Client: The target is a restriction endonuclease domain-containing protein from Cyanobacteriota.

Target sequence: MQLSATEAQQIALEFLLQDWNIPDAISDWFVVISSRLMGQYWYIVEIGIAGLPDRWYIQVYDTGECDPNYTFVSPIKSTEIDTDLGEFPAIIAEVLSSERNSR

Starting nanobody, numbered sequentially along the chain: QVQLVESGGGLVQAGGSLRLSCAASGFTFSTAKMWWYRQAPGKEREWVAAISSDGDTTWYADSVKGRFTISRDNAKNTVYLQMNSLKPEDTAVYYCNVLLRKGRYRFKFYWGQGTQVTVSA

Folding the sequences together gives this model.
């Protein structure tokens, strides 16, 4: 069974939102940037935060399963002070600080 | 067994209104987000609107903002789509949808059978 691109995007977004317990009121800060069908039966979905360069790349298989080893990429180094996050909702700042430090 | 049954579609003149319903069973409705999608002939299914499990947060595709309103009644296990100022471009089969998490990394879609909306010029 194959997923459509729209379905893969919905799965990736819900996976990220649920795993970080993002409140519904701020969930639209997370945006799908693109998706691409890779090989025969899986997608890479690119997700970002509005106004920031950080990106998640989440693999979604046509079974509806997300790969637990997604890629997080940011041009911002983990050793920098996260001053770019000061005007963002606290949970979003916490998520990005955590992701930047665990790469 | 998860079931979603849409109703309320029909033929309406441009500028008119319709209210769609989706009756849900087979899962804990009050804890699930709900979505509406639509599919016009020859096109891929596209997202229209979504609503949070408690009904307090709603999201809309740009093409329907200001014209469509999604709502839910958790006591009746039903989600609604109020469609106002309808245009011929809104002609499509409308589907309600739920995405349920079946494991830490595994999700499954459930779709209704759809209800036809036809908007005449």
């Amino acid at each position: 069974m194959q997923l459509s691109a729209t379905e893969a995007q919905q799965i990736a977004l819900e996976f990220l939102l649920q795993d970080w317990n993002i409140p519904d009121a701020i969930s639209d800060w997370f945006v799908v940037i693109s998706s691409r069908l890779m090989g025969q039966y899986w997608y890479i979905v690119e997700i970002g935060i509005a106004g920031l360069p950080d990106r998640w790349y989440i693999q979604v298989y046509d079974t509806g399963e997300c790969d637990p080893n997604y890629t997080f990429v940011s041009p911002i180094k983990s050793t920098e002070i996260d001053t770019d996050l000061g005007e963002f909702p606290a949970i979003i700042a916490e998520v990005l600080s955590s992701e930047r430090n665990s790469r | 067994q998860v079931q979603l049954v849409e109703s309320g579609g029909g033929l309406v003149q441009a500028g008119g209104s319709l209210r769609l319903s989706c009756a849900a069973s087979g899962f804990t409705f009050s804890t699930a987000k709900m979505w509406w999608y639509r599919q016009a002939p020859g096109k891929e299914r596209e997202w229209v609107a979504a609503i949070s499990s408690d009904g307090d947060t709603t999201w809309y595709a740009d093409s329907v903002k200001g014209r469509f309103t999604i709502s839910r009644d958790n006591a009746k296990n039903t989600v609604y789509l109020q469609m106002n100022s309808l245009k011929p471009e809104d002609t499509a089969v409308y589907y309600c949808n739920v995405l349920l998490r079946k494991g830490r990394y595994r999700f499954k879609f459930y779709w209704g059978q759809g209800t036809q909306v036809t908007v005449s010029a």

Consultant: The structures and binding effects here are all computed rather than measured, so they could be mistaken.

Client: With the starting nanobody as the parent, which way does F107L shift affinity?

Consultant: Downward, by prediction. In CDR3, Phe107 rests against target Ile11, Phe15 and Cys66 and makes a backbone hydrogen bond with target Gly64. Leucine keeps that bond and picks up target Glu14, but loses Cys66, while the binder's Arg101 loses its salt bridge to target Asp19. The flat ring probably fills this hydrophobic patch better.

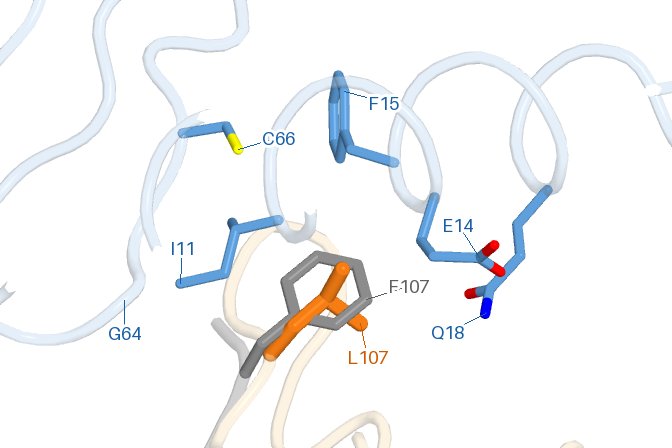
F107L with target Ile11, Phe15 and Cys66, showing the old side chain in gray, the new one in orange and target residues in blue. Here and below, any dashes link polar atoms that lie close in one sampled model; the discussion ignores those that don't recur across predictions.

Client: Where does the R104T mutant stand relative to the parent?

Consultant: About level in predicted binding. Arg104 in CDR3 only grazes target Phe15, and threonine makes no lasting contact, so little seems to be at stake. The parent stays.

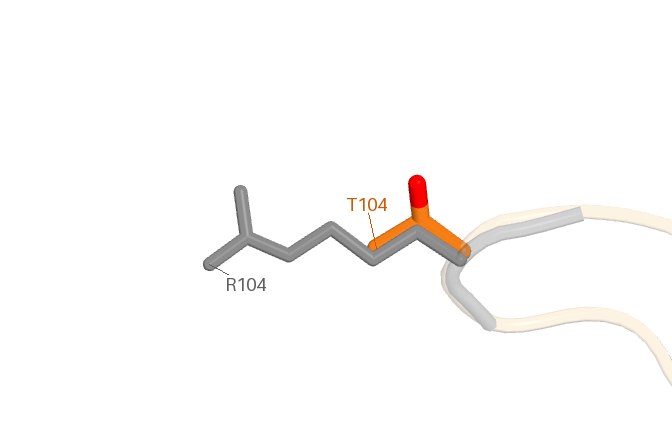
R104T, with no target residue near enough to be drawn.

Client: Does the mutant with R101K, R106K and F109Y bind more tightly?

Consultant: No, predicted binding is weaker. Within CDR3, Arg101 hydrogen-bonds to target Gln18 and pairs with target Asp19, whereas lysine merely brushes Gln18. Lys106 settles against target Glu65, and Tyr109 keeps phenylalanine's contacts while adding a hydrogen bond to target Gln10. Losing arginine's reach and forked hydrogen-bonding tip at 101 may outweigh those gains, though the edits are not separated.

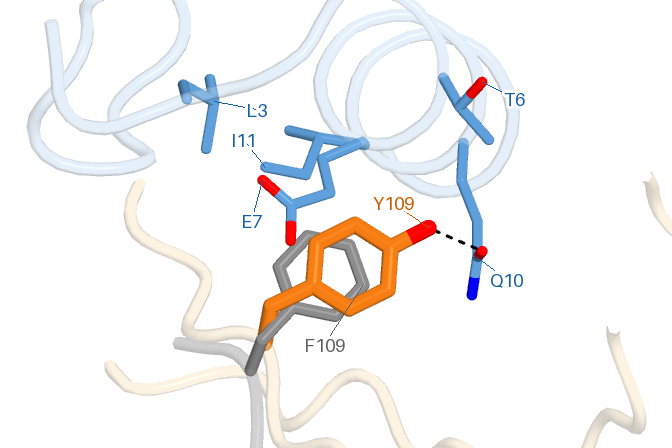
F109Y with target Glu7, Gln10 and Ile11.

Client: In which direction does L99Y move affinity?

Consultant: Sharply down, in the prediction. Leu99 in CDR3 nestles against Gln10, Ile11 and Glu14 on a target helix. With tyrosine, no reliable binding arrangement emerges, suggesting that the space is too tight for its ring.

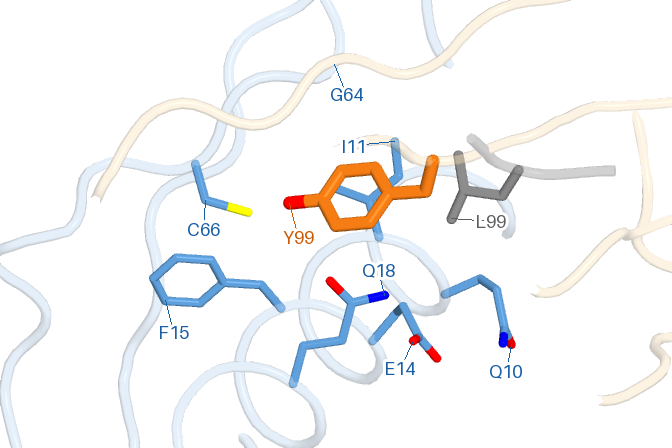
L99Y with target Gln10, Ile11 and Glu14.

Client: How does S52G compare with the parent?

Consultant: Its expected binding is about the same. Ser52 in CDR2 lies against target Asp24, which glycine hardly reaches, and the binder's framework Tyr37 slips off target Thr6. Serine's side chain apparently contributes little, and the parent is kept.

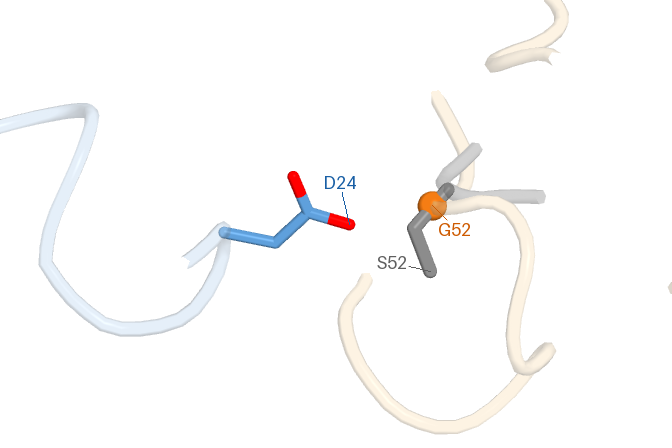
S52G with target Asp24.

Client: Do W35Y, F107P and F109E together tighten binding?

Consultant: No, modelled binding is far weaker, and the mutant has no dependable placement. In the parent, Trp35 of CDR1 covers target Gln10 and Glu14, and Phe109 covers target Glu7, Gln10 and Ile11. Tyrosine shrinks the first ring, while glutamate puts negative charge near the acidic Glu7. Proline at 107 removes both a ring and the backbone NH that could bond to target Gly64. Any of these could contribute.

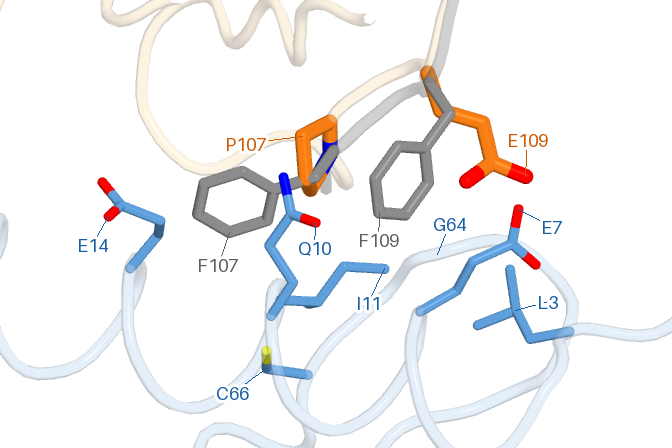
F107P and F109E laid onto the parent's pose, with target Glu7, Ile11 and Gly64.

Client: Which way does affinity go with N97H, Y105N and F109L?

Consultant: Strongly upward, by prediction, and this mutant becomes the parent. At the base of CDR3, Asn97 scarcely reaches target Gln10, but the longer histidine hydrogen-bonds to it. Asn105 retains tyrosine's contact with target Pro68 and its backbone bond with target Cys66. It gives up target Phe15, but adds hydrogen bonds to target Glu65 and the Cys66 backbone.

Leu109 still touches target Glu7 and Ile11 but leaves Gln10, and the binder's Tyr37 lets go of target Thr6 and Gln10. The new polar bonds may explain the gain, but no single edit can take the credit.

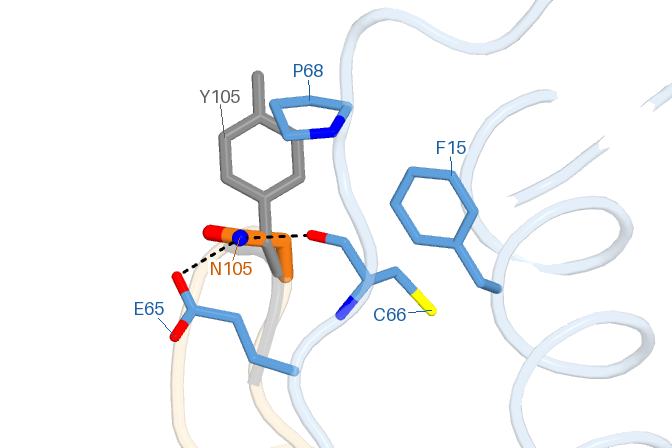
Y105N with target Phe15, Glu65, Cys66 and Pro68.

Client: Where does S52R stand against this parent?

Consultant: Far behind in predicted binding. Serine sits against target Asp24, so a salt bridge from arginine might seem possible, yet no convincing complex forms in the model. Since glycine is tolerated here, crowding is a plausible cause.

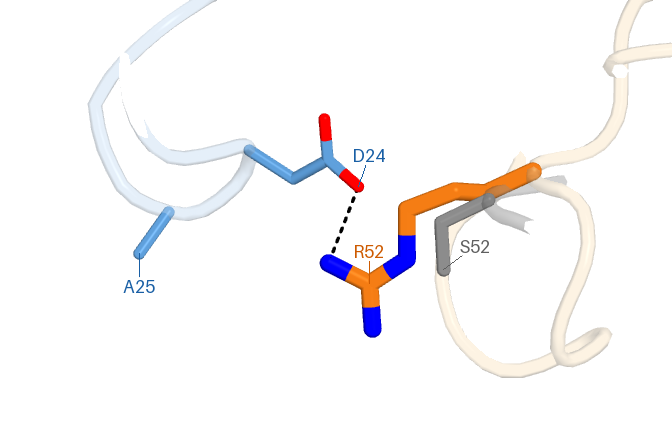
S52R with target Asp24 and Ala25.

Client: Is binding tighter with L99A, N105R and F107H?

Consultant: No, it is expected to be much weaker, with no trustworthy pose. Alanine shortens the binder's reach toward the target helix, and histidine brings polarity to the patch around target Ile11 and Phe15. Arginine replaces the compact amide that bonds to target Glu65 and Cys66. Lost hydrophobic packing is a reasonable guess, though the three effects cannot be disentangled.

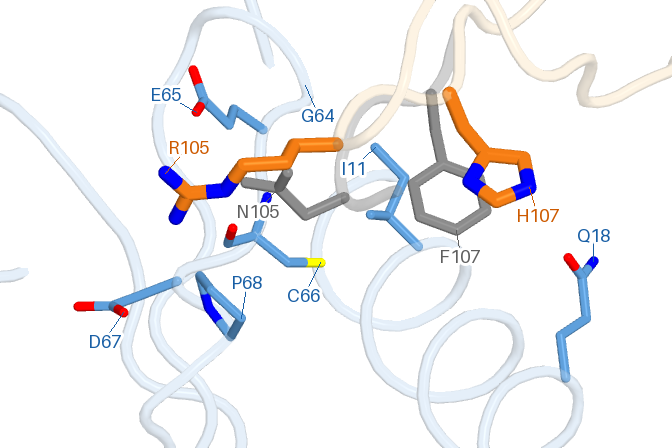
F107H and N105R laid onto the parent's pose, with target Ile11, Glu65, Cys66 and Pro68.

Client: How does T57L shift affinity?

Consultant: Predicted affinity drops. Thr57 in CDR2 touches target Asp24, and leucine reaches both Asp24 and Ala25. The binder's Asp54 moves away from the like charge of Asp24 and its Asn105 gains target Phe15, but its Phe107 loses target Cys66. That loss may matter, although these mixed changes do not clearly explain the drop.

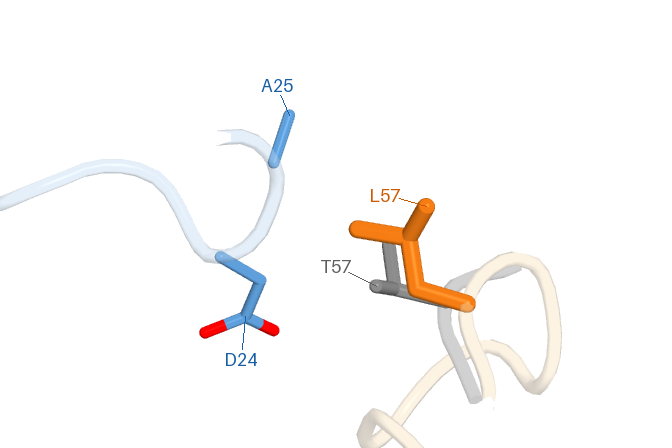
T57L with target Asp24 and Ala25.

Client: Where does F107I fall relative to the parent?

Consultant: Far behind, as computed. Like leucine, isoleucine keeps target Ile11, Phe15 and the Gly64 backbone bond, but trades Cys66 for Glu14. The binder's Tyr37 regains its bond to target Gln10, while its Thr57 leaves target Asp24 and its Arg104 loses a salt bridge that this parent makes with target Asp19. Both aliphatic replacements suggest that hydrophobicity is insufficient without phenylalanine's shape and reach.

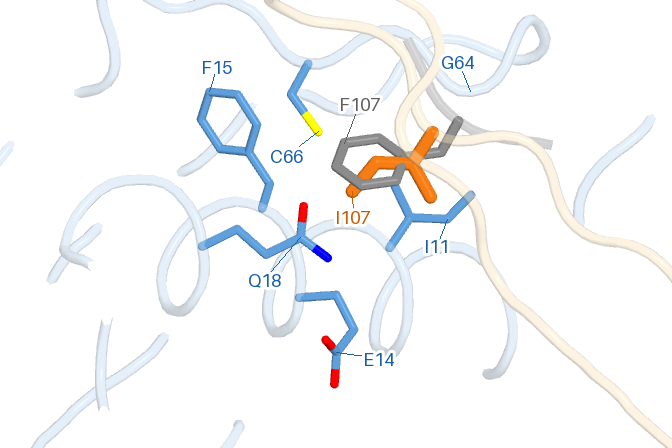
F107I with target Ile11, Glu14, Phe15 and Cys66.

Client: Does the mutant with W35R, R104H and F107W hold the target more tightly?

Consultant: No, predicted binding is far weaker, and no credible pose remains. Arginine replaces the broad ring lying on target Glu14, histidine is unlikely to preserve the salt bridge to target Asp19, and tryptophan may overfill the space at 107. Which matters most is unresolved.

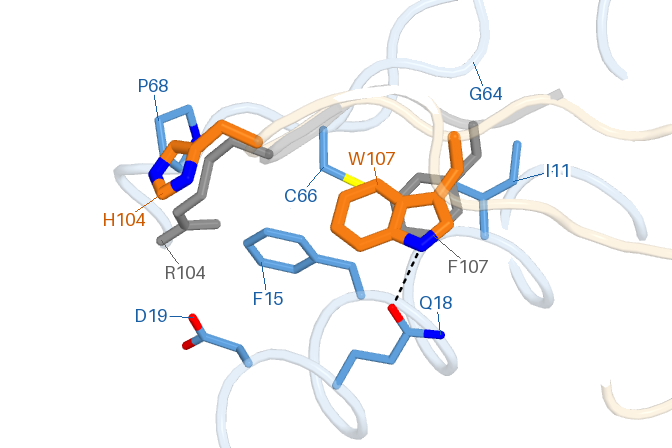
F107W and R104H with target Ile11, Phe15, Asp19 and Cys66.

Client: Which direction does affinity take with K33R, H97N and L109F?

Consultant: Steeply down in the model, which cannot place this mutant reliably. Lys33 in CDR1 forms a salt bridge with target Glu14, and arginine keeps the charge but has a bulkier tip. The other edits restore starting residues, removing the histidine that bonds to target Gln10 and returning a ring beside target Glu7 and Ile11. Both reversions occur in a starting design that does dock, so Arg33 or the combination with Asn105 may be involved.

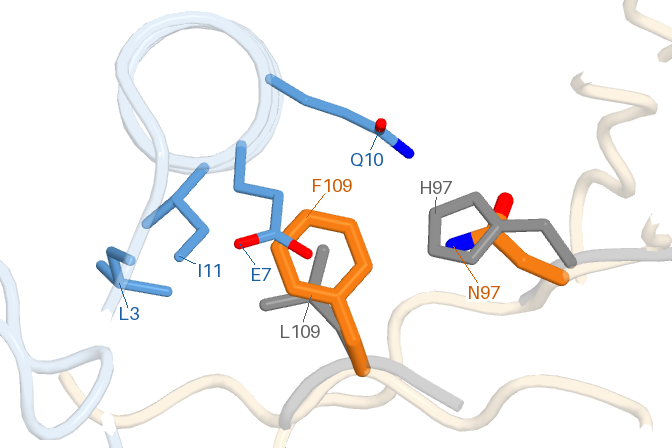
L109F and H97N with target Glu7, Gln10 and Ile11.

Client: How does L109P rank against the parent?

Consultant: Ahead in predicted binding, so it becomes the parent. Leucine touches target Glu7 and Ile11, while proline keeps Glu7 and exchanges Ile11 for Leu3. The binder's Tyr37, His97 and Phe107 gain packing against target Thr6, Gln10 and Glu14, respectively. Its Asn105 loses the side-chain bonds to target Glu65 and Cys66, so those appear dispensable here. The compact, rigid proline may help CDR3 settle against the helix.

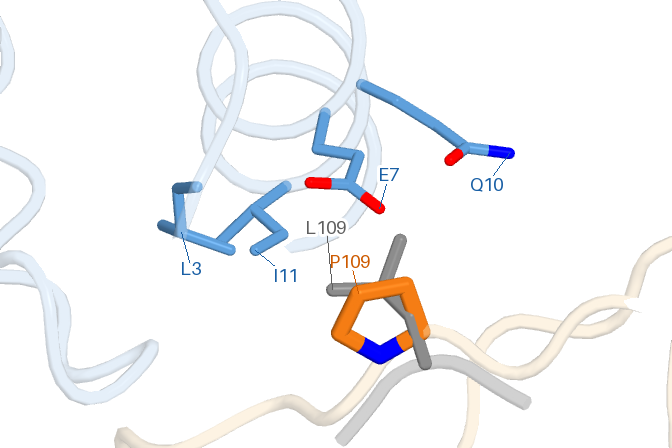
L109P with target Leu3, Glu7 and Ile11.

Client: Does L99G give tighter binding?

Consultant: No, expected binding is far weaker, with no well-defined pose. Glycine removes the side chain that fits against target Gln10, Ile11 and Glu14, and may loosen the loop. Together with the tyrosine result, this suggests a space suited to leucine's size.

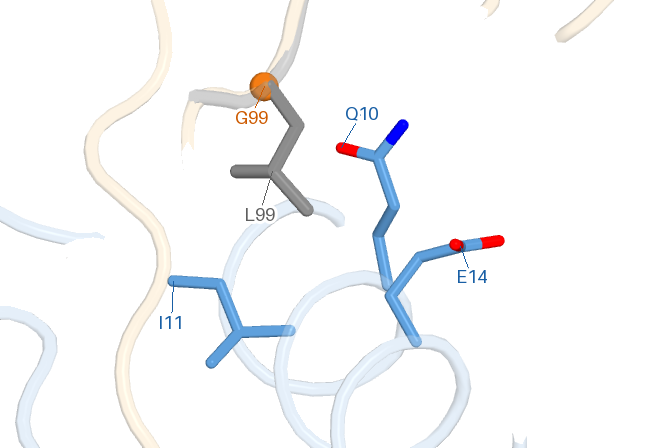
L99G laid onto the parent's pose, with target Gln10, Ile11 and Glu14.

Client: Which way does S52D move affinity?

Consultant: Far downward, by prediction, and the complex becomes uncertain. Replacing serine with aspartate puts a negative charge beside target Asp24, where the binder's Asp54 already sits close. Repulsion is plausible, but arginine also fares badly, so the position probably favors small, uncharged residues.

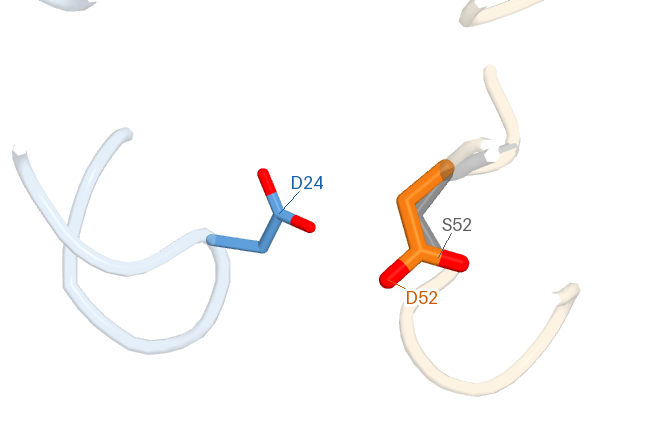
S52D laid onto the parent's pose, with target Asp24.

Client: Which design comes out best overall?

Consultant: The one carrying N97H, Y105N and F109P relative to the start. Its predicted binding is far better than the starting nanobody's, and its interface is modelled with confidence.

Final sequence: QVQLVESGGGLVQAGGSLRLSCAASGFTFSTAKMWWYRQAPGKEREWVAAISSDGDTTWYADSVKGRFTISRDNAKNTVYLQMNSLKPEDTAVYYCHVLLRKGRNRFKPYWGQGTQVTVSA

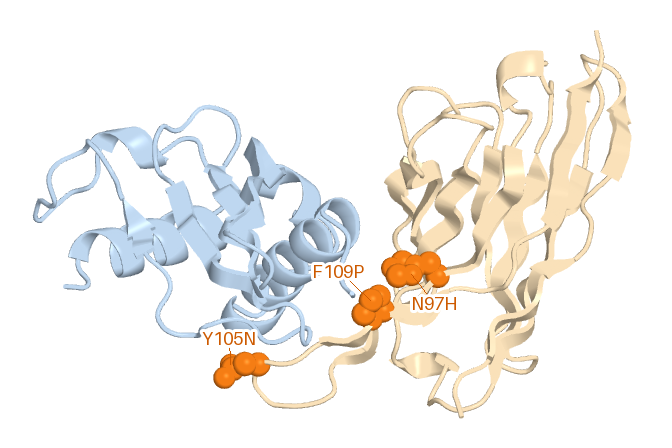
The whole final complex, with the target pale blue, the binder pale orange and side chains that differ from the start as orange spheres.

Client: What does this target want from a binder?

Consultant: The predictions favor close-fitting hydrophobic side chains at the center: binder Leu99 against target Gln10, Ile11 and Glu14, and binder Phe107 spanning target Ile11, Phe15 and Cys66. Backbone bonds from binder positions 105 and 107 tie CDR3 to target Cys66 and Gly64. Proline is favored at binder position 109, beside target Leu3 and Glu7. The binder's His97, bonding to target Gln10, and its Asn105 are supported only as part of a group.

Around that center, the best model keeps binder Trp35 on the target helix, binder Lys33 paired with target Glu14 and Asp24, and binder Arg101 with target Gln18 and Asp19, though none is tested alone. On the binder, the predictions argue against tyrosine or glycine at 99, aliphatic replacements at 107, leucine at 57, and bulk or charge at 52.